We start with a 93-residue helical minibinder set against the NlpE C-terminal OB domain-containing protein from an unclassified Agarivorans.

The target sequence: MPYRYYSLLCTLISISSLVSCAPQTSPIKGSFVFGHEAREFIPCGGEALWWQAEPLVTAELLEYYRANIAKPYQAIYVTVQGERLAAQVDGFASEYPAVFEINRVIDWQLTVPSNCQSPQY

The starting binder: NPAERWRDHLNAPGTGPEQELREMYAQIAFEIDVMIAENEVELYILQRLLAQEQAQGQEEAAAETQREIEEVEAIIAALKRLNRYYVRLAMAV

Every structure here was computed, and every effect on binding was a judgment drawn from a modelled interface; nothing was measured.

The binder's second helix made most of the contacts. Its Ala26, Ala29 and Phe30 gathered around the target loop bearing Pro72 and Tyr73, while its Asp33 linked target Tyr73 to a second loop at His36. Farther along, binder Tyr44 rested on target Pro55 and Leu56. The first helix leaned in beside target Ala38, Glu40 and Tyr73, and the third touched target His36 and Glu37.

The first step was R84A, in the third helix, and the variant was predicted to bind about as strongly as the starting design. Binder Arg84 had formed a salt bridge with target Glu37, which alanine hardly reached. Elsewhere, binder Ala3 gained a backbone hydrogen bond to target Tyr96. The bridge seemed dispensable, and the starting design remained the running best.

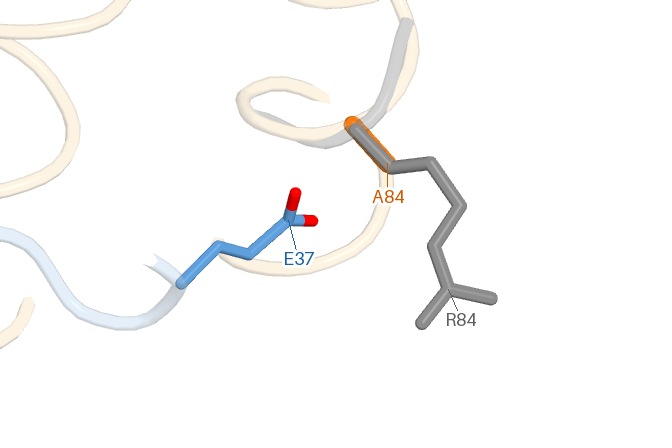
R84A beside target Glu37, with the old side chain in gray, the new one in orange and target residues in blue. Here and below, any dashes link polar atoms that lie close in one sampled model; the discussion ignores those that don't recur across predictions.

E38Y, in the second helix, was evaluated next, and the computed call was neutral. Binder Glu38 had only grazed target Arg66, whereas tyrosine made a hydrogen bond to target Glu63. Such a bond may earn little when water can satisfy the same groups.

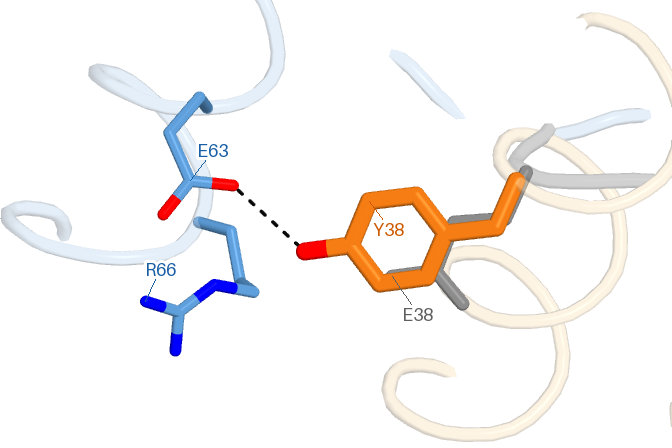
E38Y with target Glu63 and Arg66.

The V34D substitution, a turn back along that helix, reduced predicted affinity. Both valine and aspartate lay against target Arg66, but no salt bridge appeared despite the opposite charges. The carboxylate probably paid for shedding water without finding a partner in return.

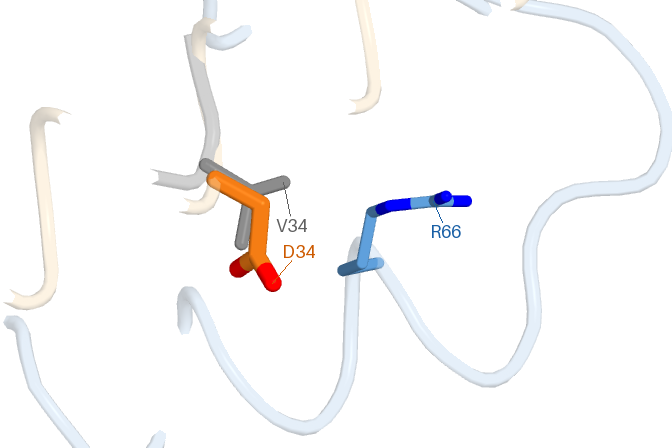
V34D beside target Arg66.

With F30D, predicted binding went down sharply. From the second helix, binder Phe30 had nestled among target Tyr65, Arg66, Ile69, Pro72 and Tyr73, its backbone hydrogen-bonded to Tyr73. The variant could not be placed reliably on the target, so its contacts were unknown. A short, charged side chain was presumably a poor match for this largely nonpolar patch.

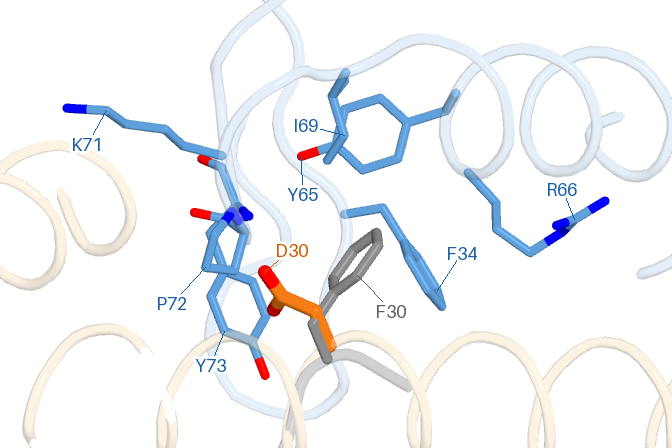
F30D laid onto the earlier pose, among target Tyr65, Arg66, Ile69, Pro72 and Tyr73.

The bottom line on D33E was poorer predicted binding. Binder Asp33 had hydrogen-bonded to target Tyr73 and to the backbone of target His36. Glutamate still lay along the same loop, but traded those bonds for one to the His36 side chain. Binder Ala29 and Phe30 also lost their backbone bonds to target Tyr73, although binder Trp6 gained a bond to it. The extra methylene apparently unsettled the second helix's fit.

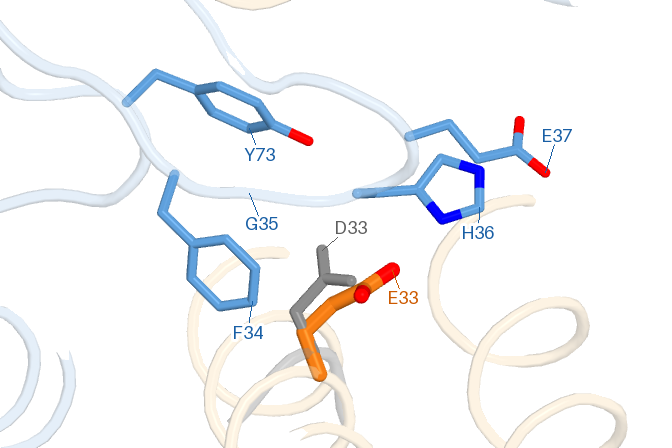
D33E with target Phe34, Gly35, His36 and Tyr73.

The A26L variant was predicted to bind about as strongly as the running best. Leucine sat against target Pro72, just as alanine had. There seemed to be room for a larger nonpolar group at this point on the second helix, but no reward for it.

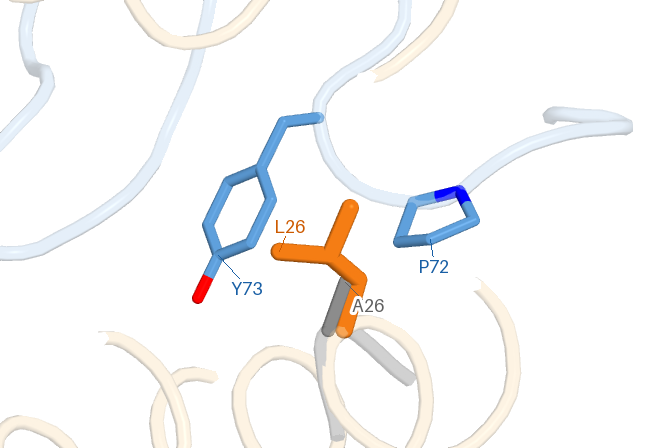
A26L beside target Pro72 and Tyr73.

For the neighboring substitution Q27E, the computed call was neutral. Binder Gln27 had brushed target Pro72, and glutamate settled more fully against it. Proline offers no charged partner, which may be why the closer contact brought nothing.

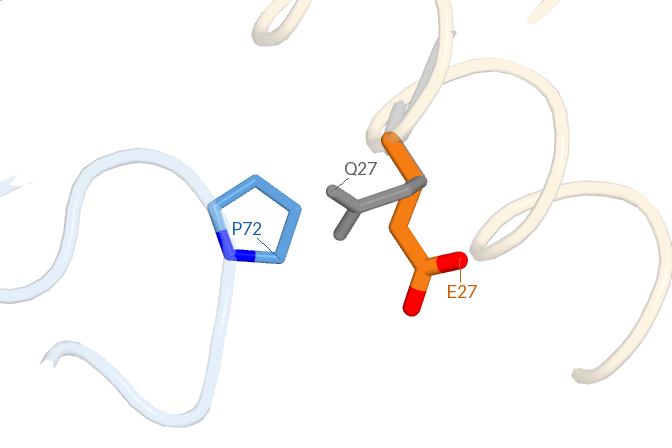
Q27E beside target Pro72.

The W6L substitution, in the first helix, enhanced predicted affinity and was carried forward. Binder Trp6 had touched both target Ala38 and Tyr73, while leucine kept only Tyr73. Losing a contact does not itself explain a gain, though the smaller side chain may have let the helix sit more comfortably.

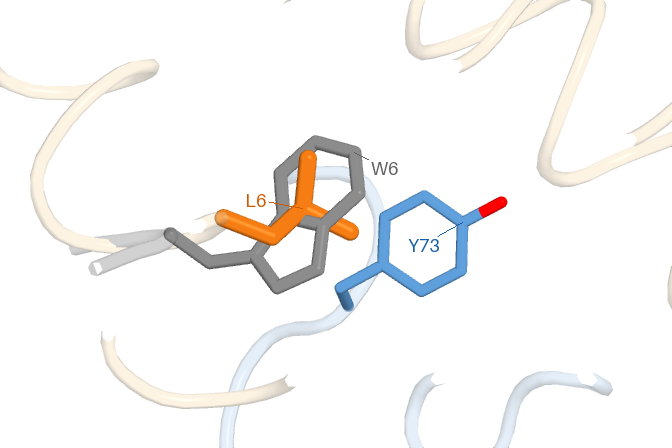
W6L against target Tyr73.

With E4R added, predicted binding went up, and this variant became the running best. Binder Glu4 had only skimmed target Glu40, and arginine was similarly peripheral to target Glu40 and Tyr121. Nearby, binder Asn1 gained a backbone hydrogen bond to target Glu95, and binder Arg7 exchanged a salt bridge with target Glu40 for a hydrogen bond to the backbone of target Tyr73. Reversing the charge plausibly eased repulsion from this acidic surface.

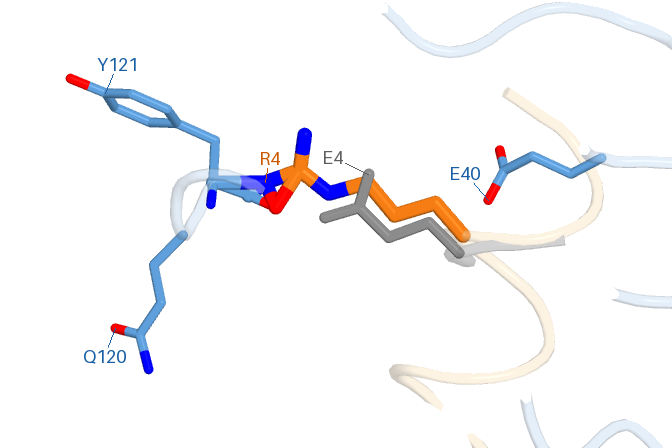
E4R with target Glu40, Gln120 and Tyr121.

The bottom line on R48K was that predicted binding was essentially unaffected. Binder Arg48, far along the second helix, had lacked a stable partner. Lysine met target Leu8, and binder Glu53 and Thr65 picked up the target's Arg4. These contacts with the target's N-terminal stretch appeared to be worth little.

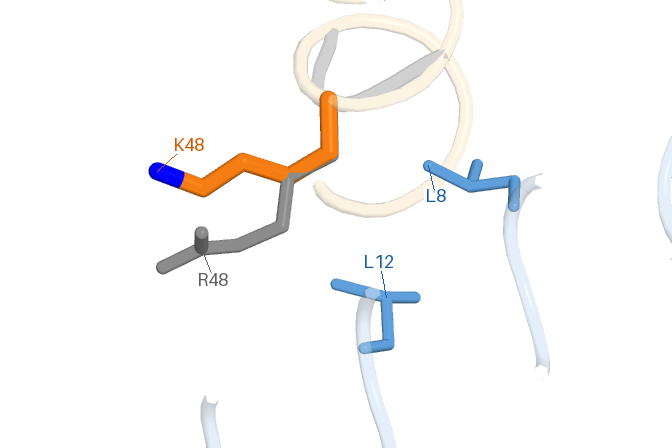
R48K near target Leu8 and Leu12.

The P2V variant was predicted to bind less strongly than the running best. At the start of the first helix, binder Pro2 had tucked against target Phe92, Glu95 and Tyr96. Valine touched target Glu37 instead, and binder Arg7 lost its bond to the backbone of target Tyr73. Proline's rigid ring likely suited the aromatic patch and helped position the helix.

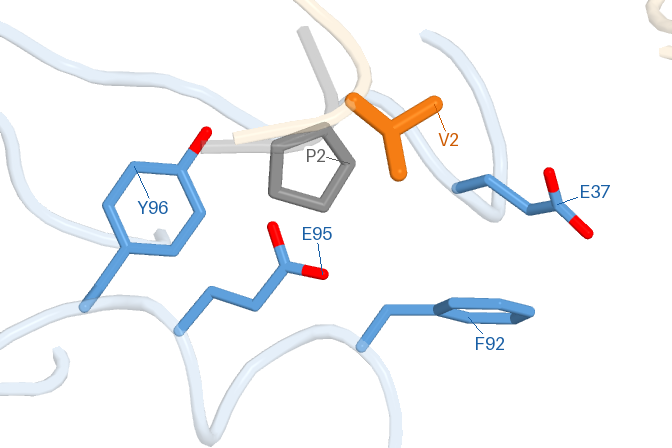
P2V with target Glu37, Phe92, Glu95 and Tyr96.

A29S, in the second helix, was evaluated next, and the computed call was strongly unfavorable. Binder Ala29 had bonded to target Tyr73 through its backbone, whereas serine did so through its side chain. Binder Arg7 also left the backbone of Tyr73 and paired with target Glu40. Even one added hydroxyl seemed to disturb the fit around this tyrosine.

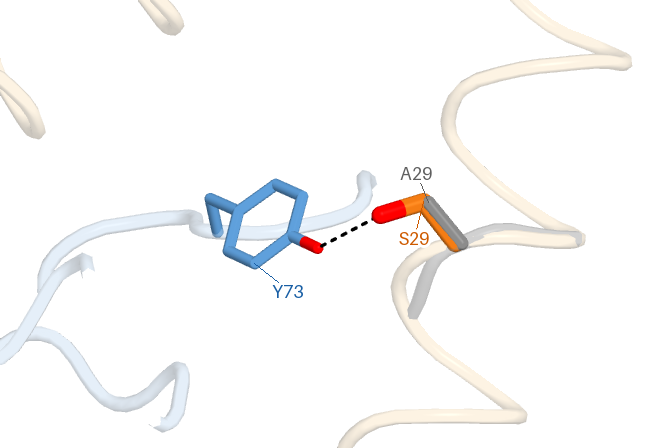
A29S beside target Tyr73.

The A29T substitution greatly reduced predicted affinity. Threonine kept alanine's backbone bond to target Tyr73 and added a side-chain bond, so loss of that backbone bond could not explain both results. As with serine, binder Arg7 switched from the Tyr73 backbone to target Glu40. The likelier reading was that this spot had little tolerance for extra bulk or polarity.

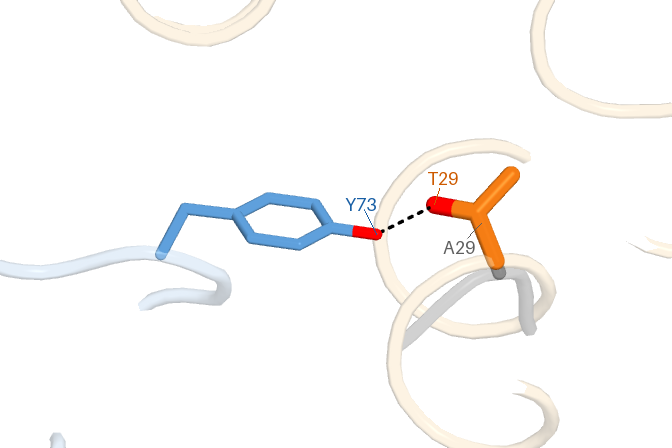
A29T beside target Tyr73.

With R7Y, in the first helix, predicted binding went down. Binder Arg7 had stretched across target Val33, Tyr73 and Ala75 and bonded to the Tyr73 backbone. Tyrosine touched target Tyr73 and Gln74 without that bond, and binder Asn1 and Pro2 lost contacts too. A stiff ring probably could not reproduce arginine's flexible reach as a hydrogen-bond donor.

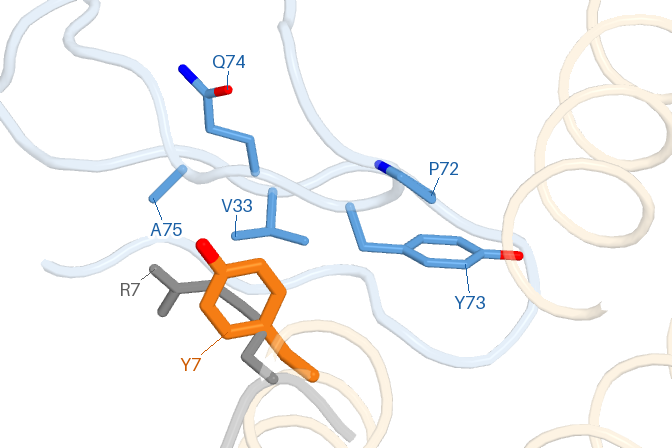
R7Y with target Val33, Tyr73, Gln74 and Ala75.

The bottom line on A3L was much poorer predicted binding. Binder Ala3 had fitted against target Ala38 and Glu40, while leucine lay against Ala38 and Tyr73. Binder Pro2 came away from target Glu95 and Tyr96, and new salt bridges from binder Arg4 and Arg7 to target Glu40 did not compensate. The added bulk may have levered the helix tip out of place.

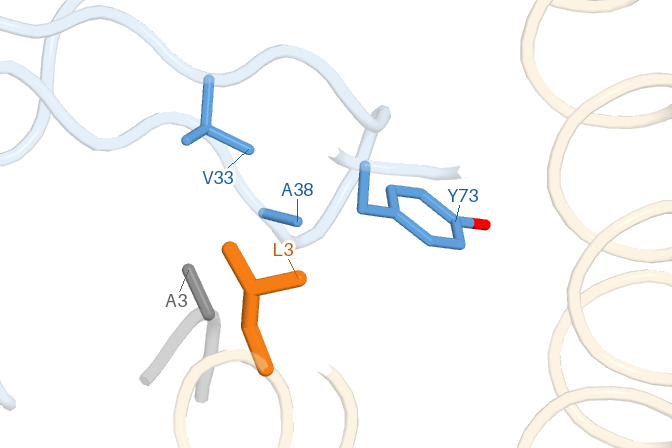
A3L with target Val33, Ala38 and Tyr73.

The V34M variant was predicted to bind more strongly than the running best, and took its place, with W6L/E4R retained. Valine had reached only target Arg66. Methionine kept that contact and extended to target Phe34 and Tyr65, while binder Asp33 gave up its contact with Phe34. Together with the aspartate result, this suggested a nonpolar recess that a long, flexible side chain could fill.

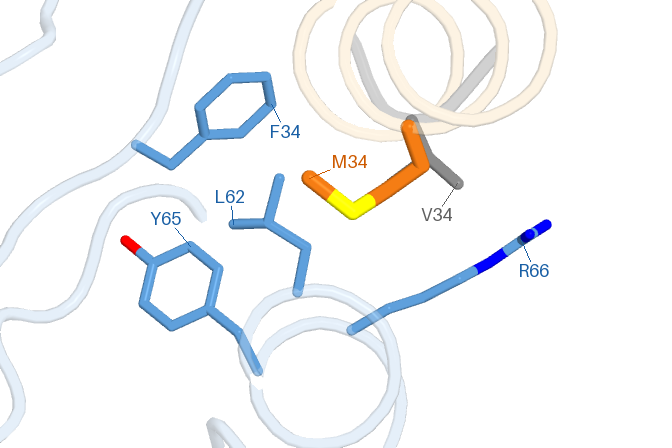
V34M among target Phe34, Leu62, Tyr65 and Arg66.

F30V was evaluated on that background, and the computed call was neutral. Valine held on to target Pro72 and Tyr73, but lost phenylalanine's contacts with Tyr65, Arg66 and Ile69 and its backbone bond to Tyr73. Binder Met34 meanwhile reached target Leu62, perhaps making up some of the difference. Set beside F30D, this hinted that nonpolar character mattered more than the ring, although the backgrounds differed. Phe30 stayed.

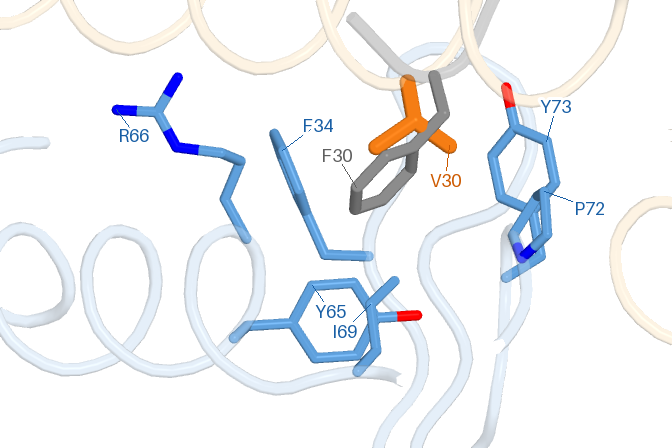
F30V with target Tyr65, Arg66, Ile69, Pro72 and Tyr73.

The A26N substitution sharply reduced predicted affinity. Asparagine touched target Pro72 as alanine had, but the first helix's contacts rearranged, with binder Asn1 losing target Glu95 and Tyr96. Since leucine had been tolerated earlier, polarity was a likelier culprit than size. The local contacts did not explain so large a drop.

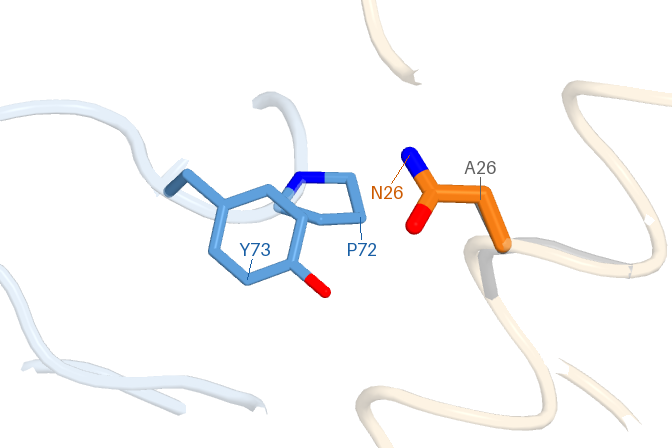
A26N beside target Pro72 and Tyr73.

With E38D, predicted binding stayed about where it was. By this step, binder Glu38 formed a salt bridge with target Arg66. Aspartate preserved it while sitting near the like charge of target Glu63. Given the earlier neutral result with tyrosine, this position seemed permissive, and glutamate remained.

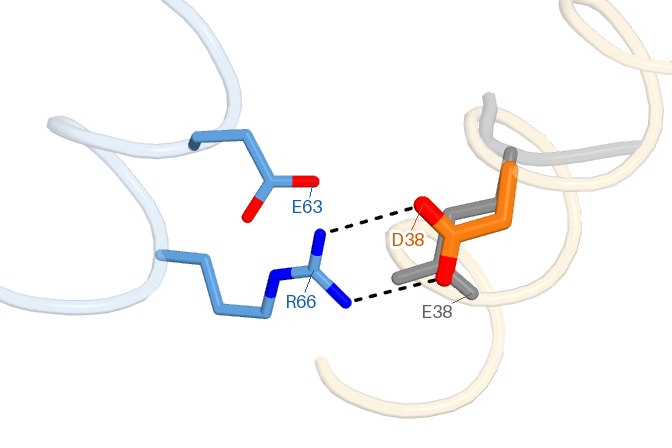
E38D with target Glu63 and Arg66.

The best design overall was E4R/W6L/V34M. Its interface was modelled with confidence, and it was predicted to bind far better than the starting design.

Its sequence: NPARRLRDHLNAPGTGPEQELREMYAQIAFEIDMMIAENEVELYILQRLLAQEQAQGQEEAAAETQREIEEVEAIIAALKRLNRYYVRLAMAV

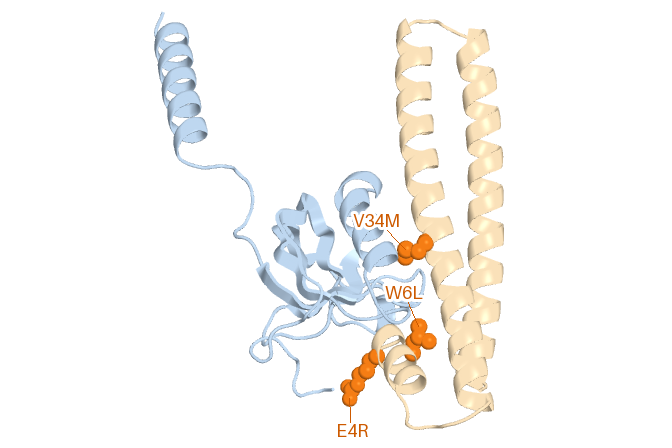
The final complex, with the target in pale blue, the binder in pale orange and the E4R/W6L/V34M side chains as orange spheres.

So what did this target want from a binder? The predictions favored a close fit around target Tyr73, approached from two helices. On the binder's second helix, that meant alanine at 29 and aspartate at 33, whose length appeared suited to linking target Tyr73 with the His36 backbone. Around them, the predictions favored nonpolar side chains: alanine or leucine at 26, phenylalanine at 30 (or valine, at least alongside Met34), and methionine at 34 to reach target Phe34 and Tyr65.

On the first helix, they favored proline at 2 against target Phe92 and Tyr96, a small alanine at 3, arginine over glutamate at 4, leucine over tryptophan at 6, and arginine at 7 bonded to the backbone of target Tyr73. Binder positions 27, 38, 48 and 84 were indifferent to the substitutions tried.

The things to avoid, by these predictions, were asparagine at 26, a hydroxyl at 29, aspartate at 30 or 34, a longer acid at 33, and extra bulk at 3. New hydrogen bonds and salt bridges were no assurance of progress, since several appeared in variants with much weaker predicted binding.